Researcher: The starting design is a 63-residue minibinder with this sequence: GPELPVPKIVLRGDDPEEIFEKYLELLEKYEMVPKRAGNYLLRFELDDDGNVILYIYELPPQQ
Its target is a bacterial carrier domain-containing protein: MAIIKDMQSKFGISLSYHRITAFSINYVVKKAVICVASYLSKEARANQSAPLEEIDIEIPTSDFTQFQYTNPIEQGYLWLKENVVGFDDSIDDFEVVEPQVNAPSETENPV

A model of the two together, with the target as the first chain:
């Protein structure tokens, strides 16, 4: 899963593909962190190019309960769309690798 | 970080929802629920191939 949105980097280069790569949570100190990797484009990600930006975003304590007993990756993307300027009008990309043992895209042998 | 102990539990799979469901089962079974649980740190990692690794660390009590 990822977010498709053109976002300005600190270097004036637009990055359009944003992927959560890690999430950490500590229930005692109520601290959660989302790690986001940003790529030049969906094509750059698909070609396994390195991300151009990697940032750690600490979740405000007031939003901690959003992550307590729910899928943290799904909640992470929802939180980013609500709380990071520019992501509220973004497109979801589902990096679903279809288990295509007999995928037709490689070789079509219709009999 | 460099000061984390050996993980108490490591879960690996290719579906974040499945790994999270197993995490919830562990919470209920082993009394890791925050109100009476020890000091735990959970880390979900997603690799480039879409694999999910959940690390569960039991940390020393912090006072």
């Amino acid at each position: 899963m990822a977010i498709i949105k053109d976002m300005q980097s600190k270097f004036g280069i637009s990055l359009s593909y944003h992927r959560i790569t890690a999430f950490s949570i500590n229930y005692v100190v109520k601290k959660a962190v989302i790690c986001v990797a940003s790529y030049l484009s969906k094509e750059a990600r698909a070609n396994q190019s390195a991300p151009l930006e990697e940032i750690d975003i600490e979740i405000p304590t007031s939003d901690f309960t959003q992550f307590q007993y729910t899928n943290p990756i799904e909640q992470g993307y929802l939180w980013l769309k609500e709380n990071v300027v520019g992501f509220d009008d973004s497109i979801d990309d589902f990096e679903v690798v279809e288990p295509q043992v007999n995928a037709p895209s490689e070789t079509e042998n219709p009999v | 970080g460099p000061e984390l102990p050996v993980p108490k539990i490591v879960l690996r799979g290719d579906d974040p929802e499945e790994i999270f469901e197993k995490y919830l089962e562990l919470l209920e079974k082993y009394e890791m629920v925050p109100k009476r649980a020890g000091n735990y740190l959970l880390r979900f990692e997603l690799d480039d191939d879409g694999n999910v690794i959940l690390y569960i660390y039991e940390l020393p009590p912090q006072q």
How does the binder sit?

Modeller: All structures and outcomes here are a structural model's predictions, plausible but unmeasured. The binder's second strand pairs with a target strand, with L42, F44 and L46 hydrogen-bonding through the backbone to the target's I25, F23 and T21. From the binder's helix, F20 rests on the target's Y69 to P72, and binder D48 forms a salt bridge with target R19. Each round tests a mutation against the baseline, the best design so far.

Researcher: Claim: the L46I variant and the starting design bind about equally. True or false?

Modeller: True, as predicted, so the baseline stays. Isoleucine keeps leucine's backbone bond to the target's T21 and its packing against T21 and I73. Either hydrophobic shape seems to fit.

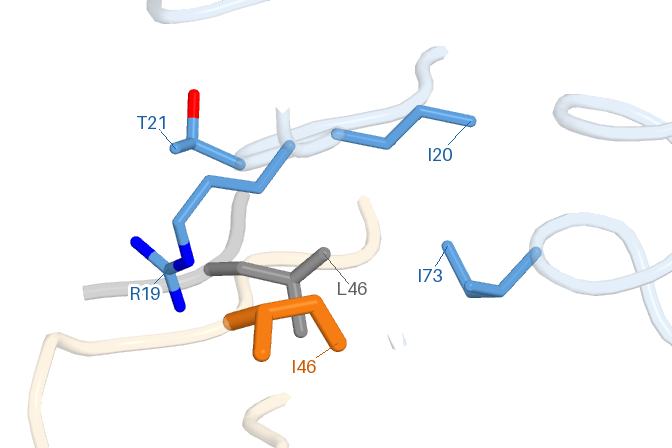
L46I beside target R19, I20, T21 and I73, with the old side chain gray, the new one orange and target residues blue. In every panel, a dashed line is a polar contact in that particular model; some don't hold up in repeat predictions, and the text doesn't count them.

Researcher: Is F44W an upgrade?

Modeller: Yes, a predicted upgrade, and it becomes the baseline. Tryptophan keeps the backbone bond to target F23 and the packing on F23 and P72, and its larger ring may fill that hydrophobic patch better. Elsewhere, binder R12 and Y30 gain hydrogen bonds to T107 and E108 in the target's C-terminal tail.

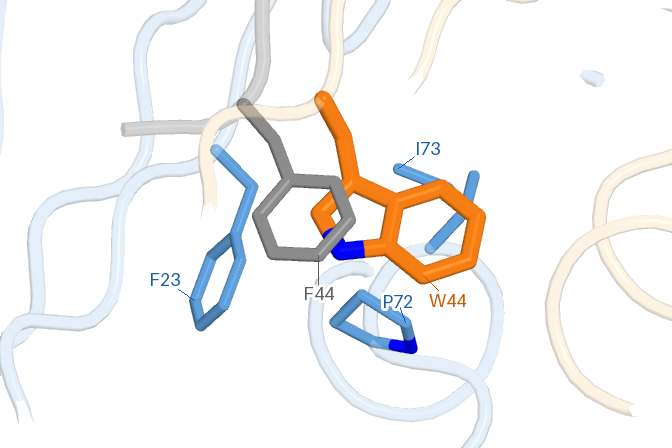
F44W with target F23, P72 and I73.

Researcher: Does P34L damage the interface?

Modeller: Yes, binding likely suffers. In the current baseline this loop proline has no steady target contact, and leucine makes none either. Yet binder V6, P7 and K8 lose hold of target N109. Proline's rigidity may help shape the binder, though the local contacts don't explain it.

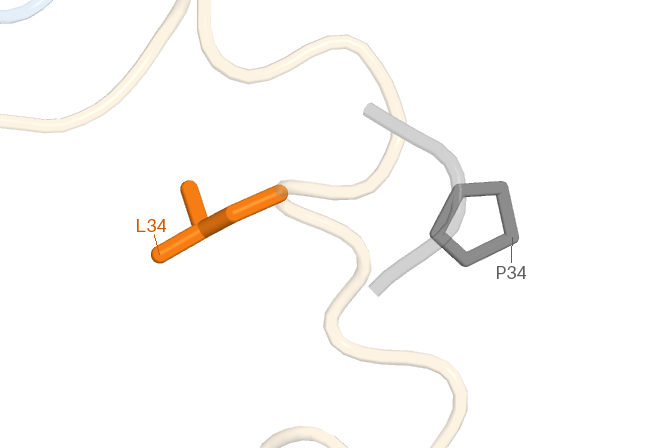
P34L, with the old binder overlaid on the new pose and no target residue close enough to draw.

Researcher: Which direction does affinity move with L46D?

Modeller: Sharply downward in the prediction, and the binder adopts a different pose. Aspartate forms salt bridges with target R19 and R45, but lies near the like-charged E95 and gives up the backbone bond to T21 and the packing on T21 and I73. The new charge pairs apparently cannot replace that hydrophobic fit.

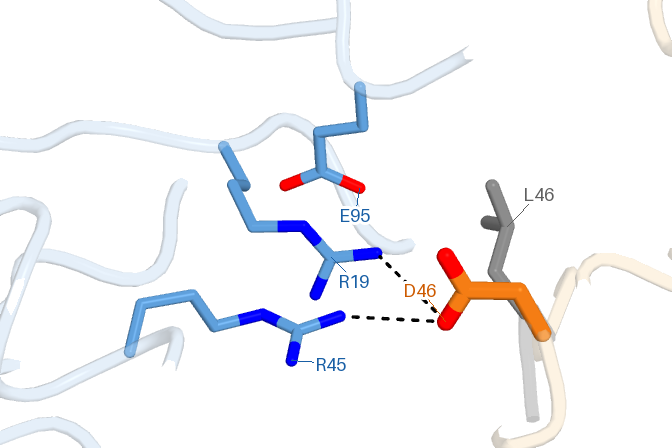
L46D with target R19, R45 and E95, the old binder overlaid on the new pose.

Researcher: Is K35A favourable or unfavourable for binding?

Modeller: Favourable, as modelled, so the baseline now carries F44W and K35A. The loop lysine only grazes target Y69, and alanine grazes Q68 and Y69. Binder F20 and W44 gain packing on target P72 and I73, R43 trades its hydrogen bond to target S24 for packing, and I9 leaves target E106. Removing a long, charged side chain may let the binder settle closer.

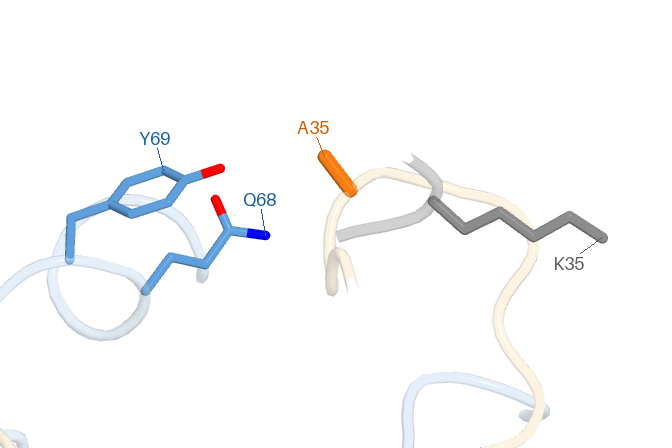
K35A with target Q68 and Y69, the old binder overlaid on the new pose.

Researcher: Claim: Q62R and the baseline bind about equally. True or false?

Modeller: True, the predictions are about level, and Q62 stays. Near the binder's C-terminus, both side chains lie against target V28. Arginine adds a hydrogen bond to that residue's backbone, with no evident benefit.

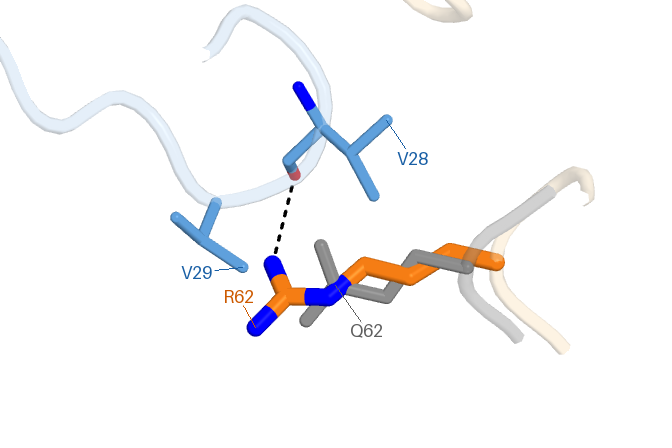
Q62R with target V28 and V29.

Researcher: Would N39F be an upgrade?

Modeller: No, a predicted downgrade. The loop asparagine only brushes target V28, and phenylalanine only brushes Y27, so the ring finds little to bury itself against. The pose shifts, and K8, V10 and L11 in the binder's first strand lose their contacts with the target's tail.

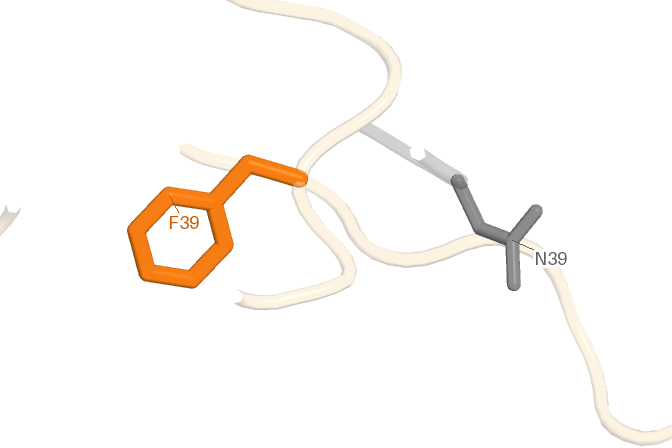
N39F, with the old binder overlaid on the new pose and no target residue within drawing range.

Researcher: Can you tell me whether P7H damages the interface?

Modeller: Yes, binding likely suffers badly. Proline, just before the first strand, makes a backbone hydrogen bond to target N109, while histidine has no lasting contact. The pose shifts and K8, V10 and L11 release the tail, despite a new backbone bond from binder G38 to target V28. Proline probably holds this segment ready for pairing.

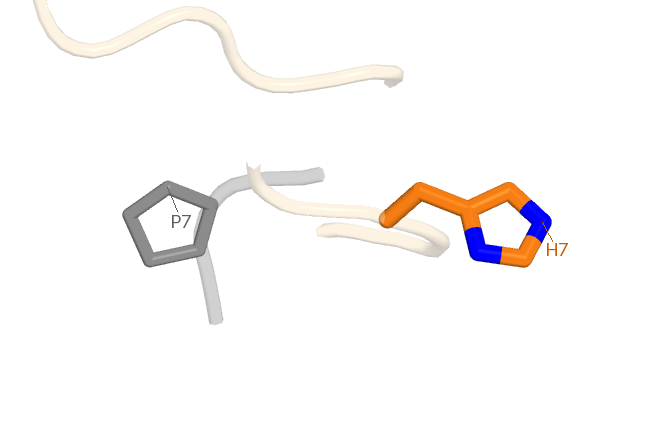
P7H, with the old binder overlaid on the new pose and no target residue near enough to show.

Researcher: Which way does affinity go with L11I?

Modeller: Downward, by prediction. Leucine in the first strand packs against target E106, and isoleucine loses that contact. Binder F20 and L42 also lose packing on target P72 and I25. Branching next to the backbone may leave the side chain without leucine's reach.

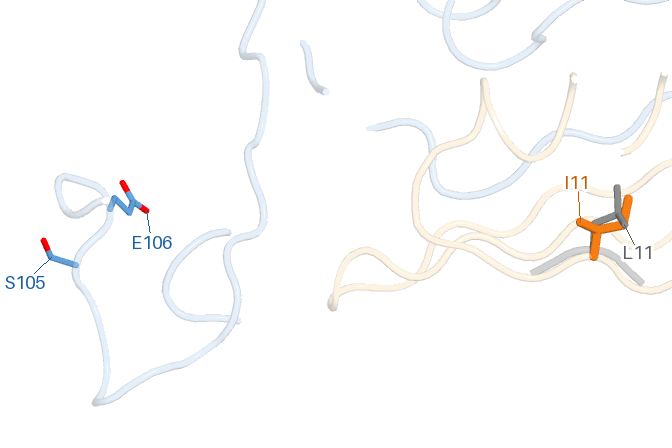
L11I with target S105 and E106.

Researcher: State whether L42Y is favourable or unfavourable.

Modeller: It is predicted to be unfavourable. Tyrosine keeps the backbone bond to target I25 and the packing on I25 and Y27, but the pose shifts and the first strand loses contacts with target E106, T107 and N109. The bulkier ring may fit only by displacing the binder.

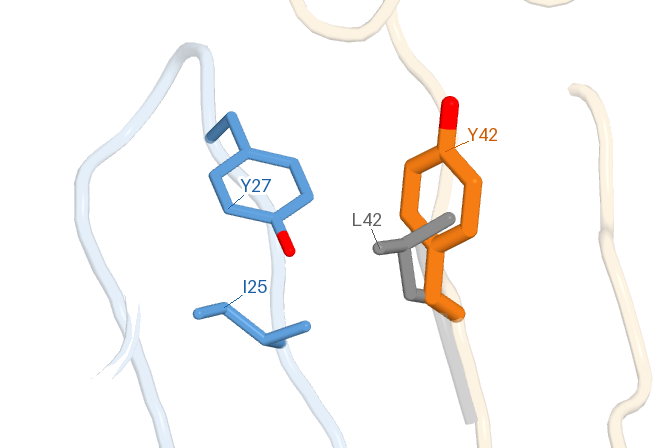
L42Y with target I25 and Y27.

Researcher: Claim: L11T binds about as well as the baseline. True or false?

Modeller: False; it is expected to bind far worse. The packing on target E106 goes again, along with hydrogen bonds from binder K8, R12 and E17 to target N109, T107 and N71. Threonine branches like isoleucine but is smaller and polar, which could explain the larger drop.

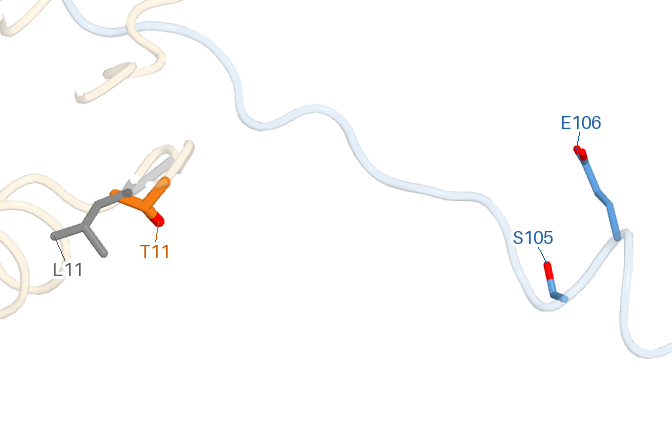
L11T with target S105 and E106.

Researcher: Is L46K an upgrade?

Modeller: No, a large predicted downgrade. Lysine keeps the backbone bond to target T21 and adds one to R19, but loses the packing on T21 and I73. With both charges faring poorly and isoleucine holding level, this site appears to need a hydrophobic side chain.

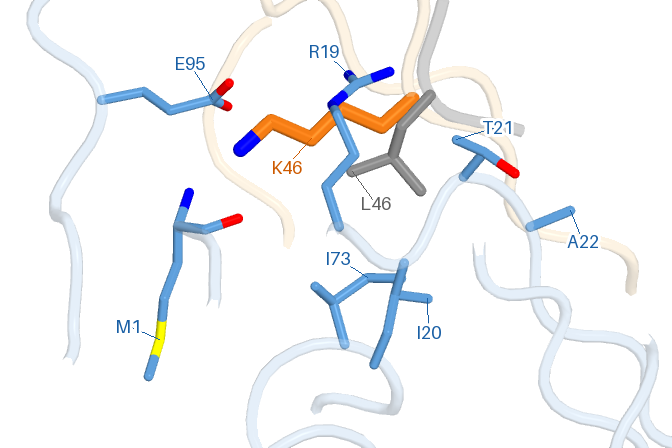
L46K among target residues including R19, T21, I73 and E95.

Researcher: Does W44V harm the interface?

Modeller: Yes, modelled binding falls steeply. Valine retains the backbone bond to target F23 and still touches I73, but no longer packs on F23 or P72. It is presumably too small to span the patch.

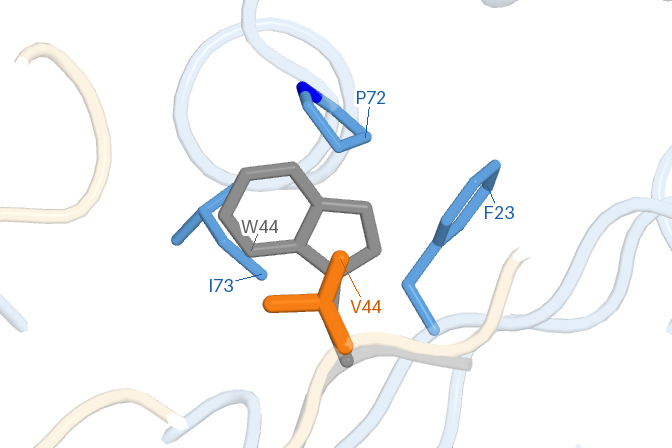
W44V with target F23, P72 and I73.

Researcher: Where does affinity move with Y30K?

Modeller: The prediction moves downward. This helix tyrosine now only skims target E108, and lysine makes no stable contact despite its complementary charge. Binder R12 loses its hydrogen bond to target T107, and F20 its packing on target P72. The ring may matter indirectly, by supporting the binder's shape.

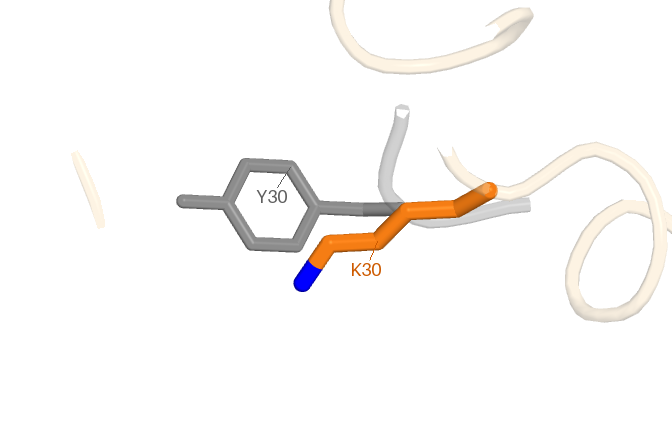
Y30K, with the old binder overlaid on the new pose and no target residue close enough to draw.

Researcher: Is L41N favourable or unfavourable?

Modeller: Unfavourable, in the model. Like leucine, asparagine packs on target N26, and it adds a hydrogen bond to the backbone of Y27. But neighbouring binder Y40 loses its own backbone bond to Y27, and binder K22 its salt bridge to target E106. The new bond may come at the expense of strand pairing.

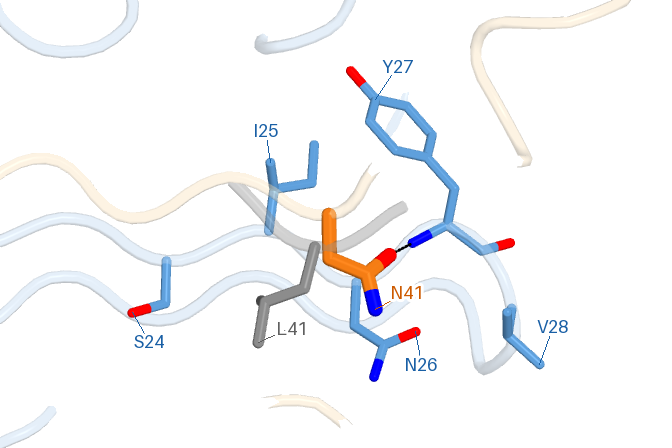
L41N beside the target stretch from S24 to V28.

Researcher: Claim: E45D and the baseline bind about equally. True or false?

Modeller: False; predicted binding is worse. Both acids make only glancing contact with target T21 and A22, so direct contacts don't explain it. Binder F20, L42 and R43 lose packing on the target, perhaps because aspartate is less suited to a strand than glutamate.

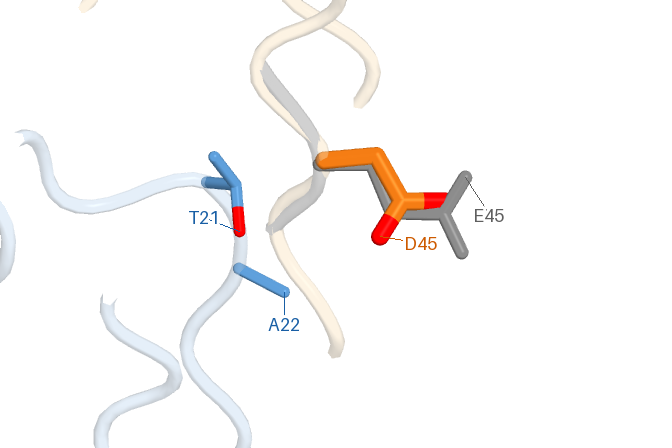
E45D with target T21 and A22.

Researcher: Does K8E count as an upgrade?

Modeller: No, it is computed to be a severe downgrade. Lysine pairs through its backbone with target N109 and packs on V111, and glutamate does neither. Binder V10, L11 and R12 lose contacts along the tail too. That tail is rich in glutamates, so charge repulsion is a plausible cause.

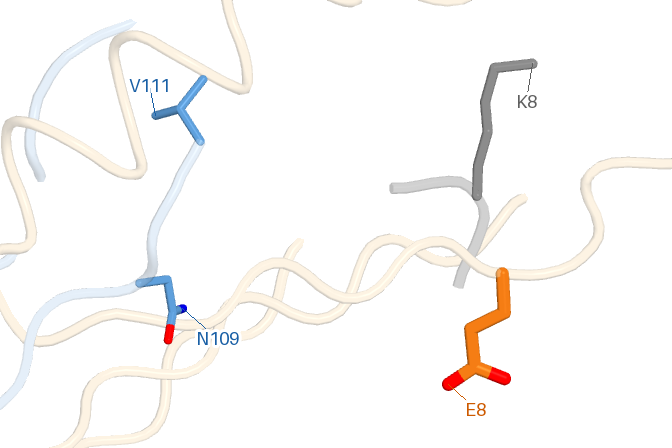
K8E with target N109 and V111.

Researcher: Would W44L damage the interface?

Modeller: Yes, binding likely suffers greatly. Like valine, leucine keeps the backbone bond and the contact with target I73 but loses the packing on F23 and P72. Phenylalanine and tryptophan both reach those residues, which suggests that a broad aromatic ring matters more than hydrophobicity alone.

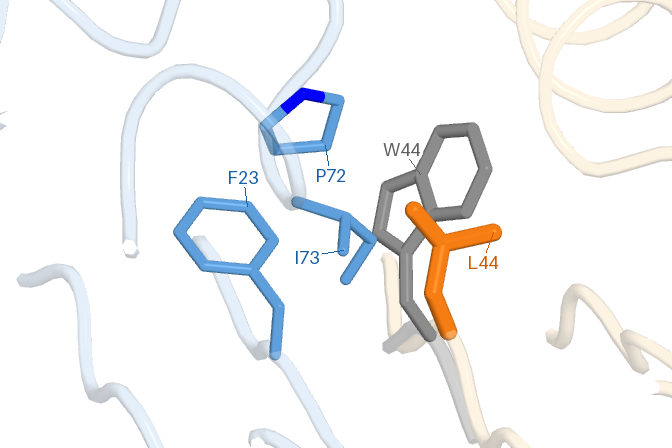
W44L with target F23, P72 and I73.

Researcher: Which direction does affinity take with R12W?

Modeller: Downward, according to the prediction. Arginine pairs through its backbone with target S105 and hydrogen-bonds to T107, whereas tryptophan forms no persistent contact. A flexible, positive side chain probably suits this polar, acidic stretch better than a bulky ring.

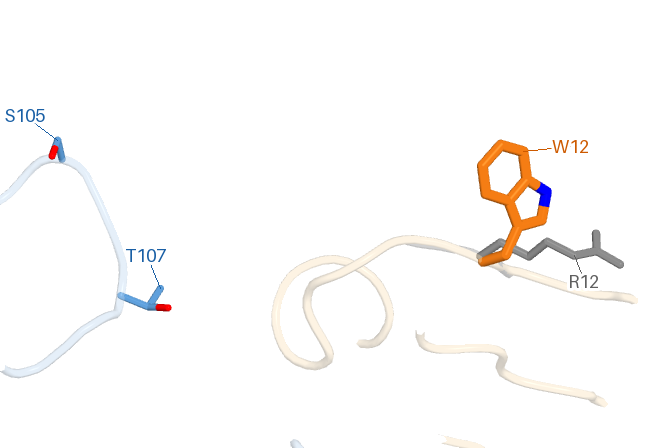
R12W with target S105 and T107.

Researcher: Which design is best overall?

Modeller: The one carrying F44W and K35A, predicted to bind far better than the start, with a confidently modelled interface: GPELPVPKIVLRGDDPEEIFEKYLELLEKYEMVPARAGNYLLRWELDDDGNVILYIYELPPQQ

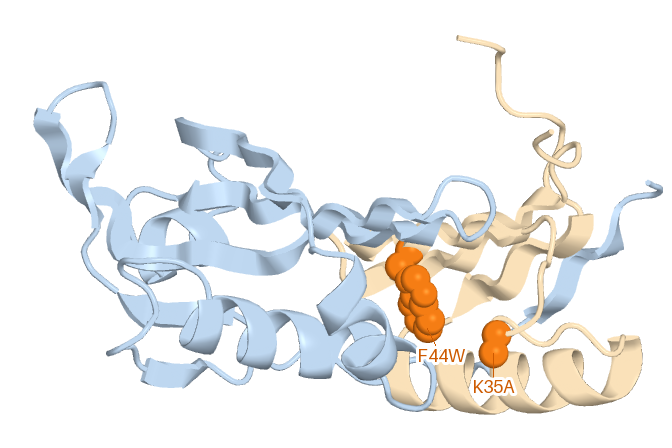
The final complex, with the target pale blue, the binder pale orange and the side chains that differ from the start as orange spheres.

Researcher: So what does this target want from a binder?

Modeller: The predictions favour pairing along two strands. Against the target's T21 to Y27, the binder does best with a large aromatic at 44, where tryptophan covers target F23, P72 and I73, with leucine or isoleucine at 46, and with leucine at 41 and 42. Binder F20 adds packing on the target's Y69 to P72, and D48 a salt bridge to target R19, though neither is varied here.

Against the target's acidic tail, S105 to V111, they favour the binder's proline at 7, positive residues at 8 and 12, and leucine at 11. At the margins, they prefer alanine to lysine at 35, and keeping Y30, P34, N39 and E45.

They disfavour charge at 46, aliphatic replacements at 44, an acid at 8, early branching at 11, and the bulky rings tried at 12, 39 and 42. An added hydrogen bond or salt bridge brings no predicted gain when it costs packing or strand pairing.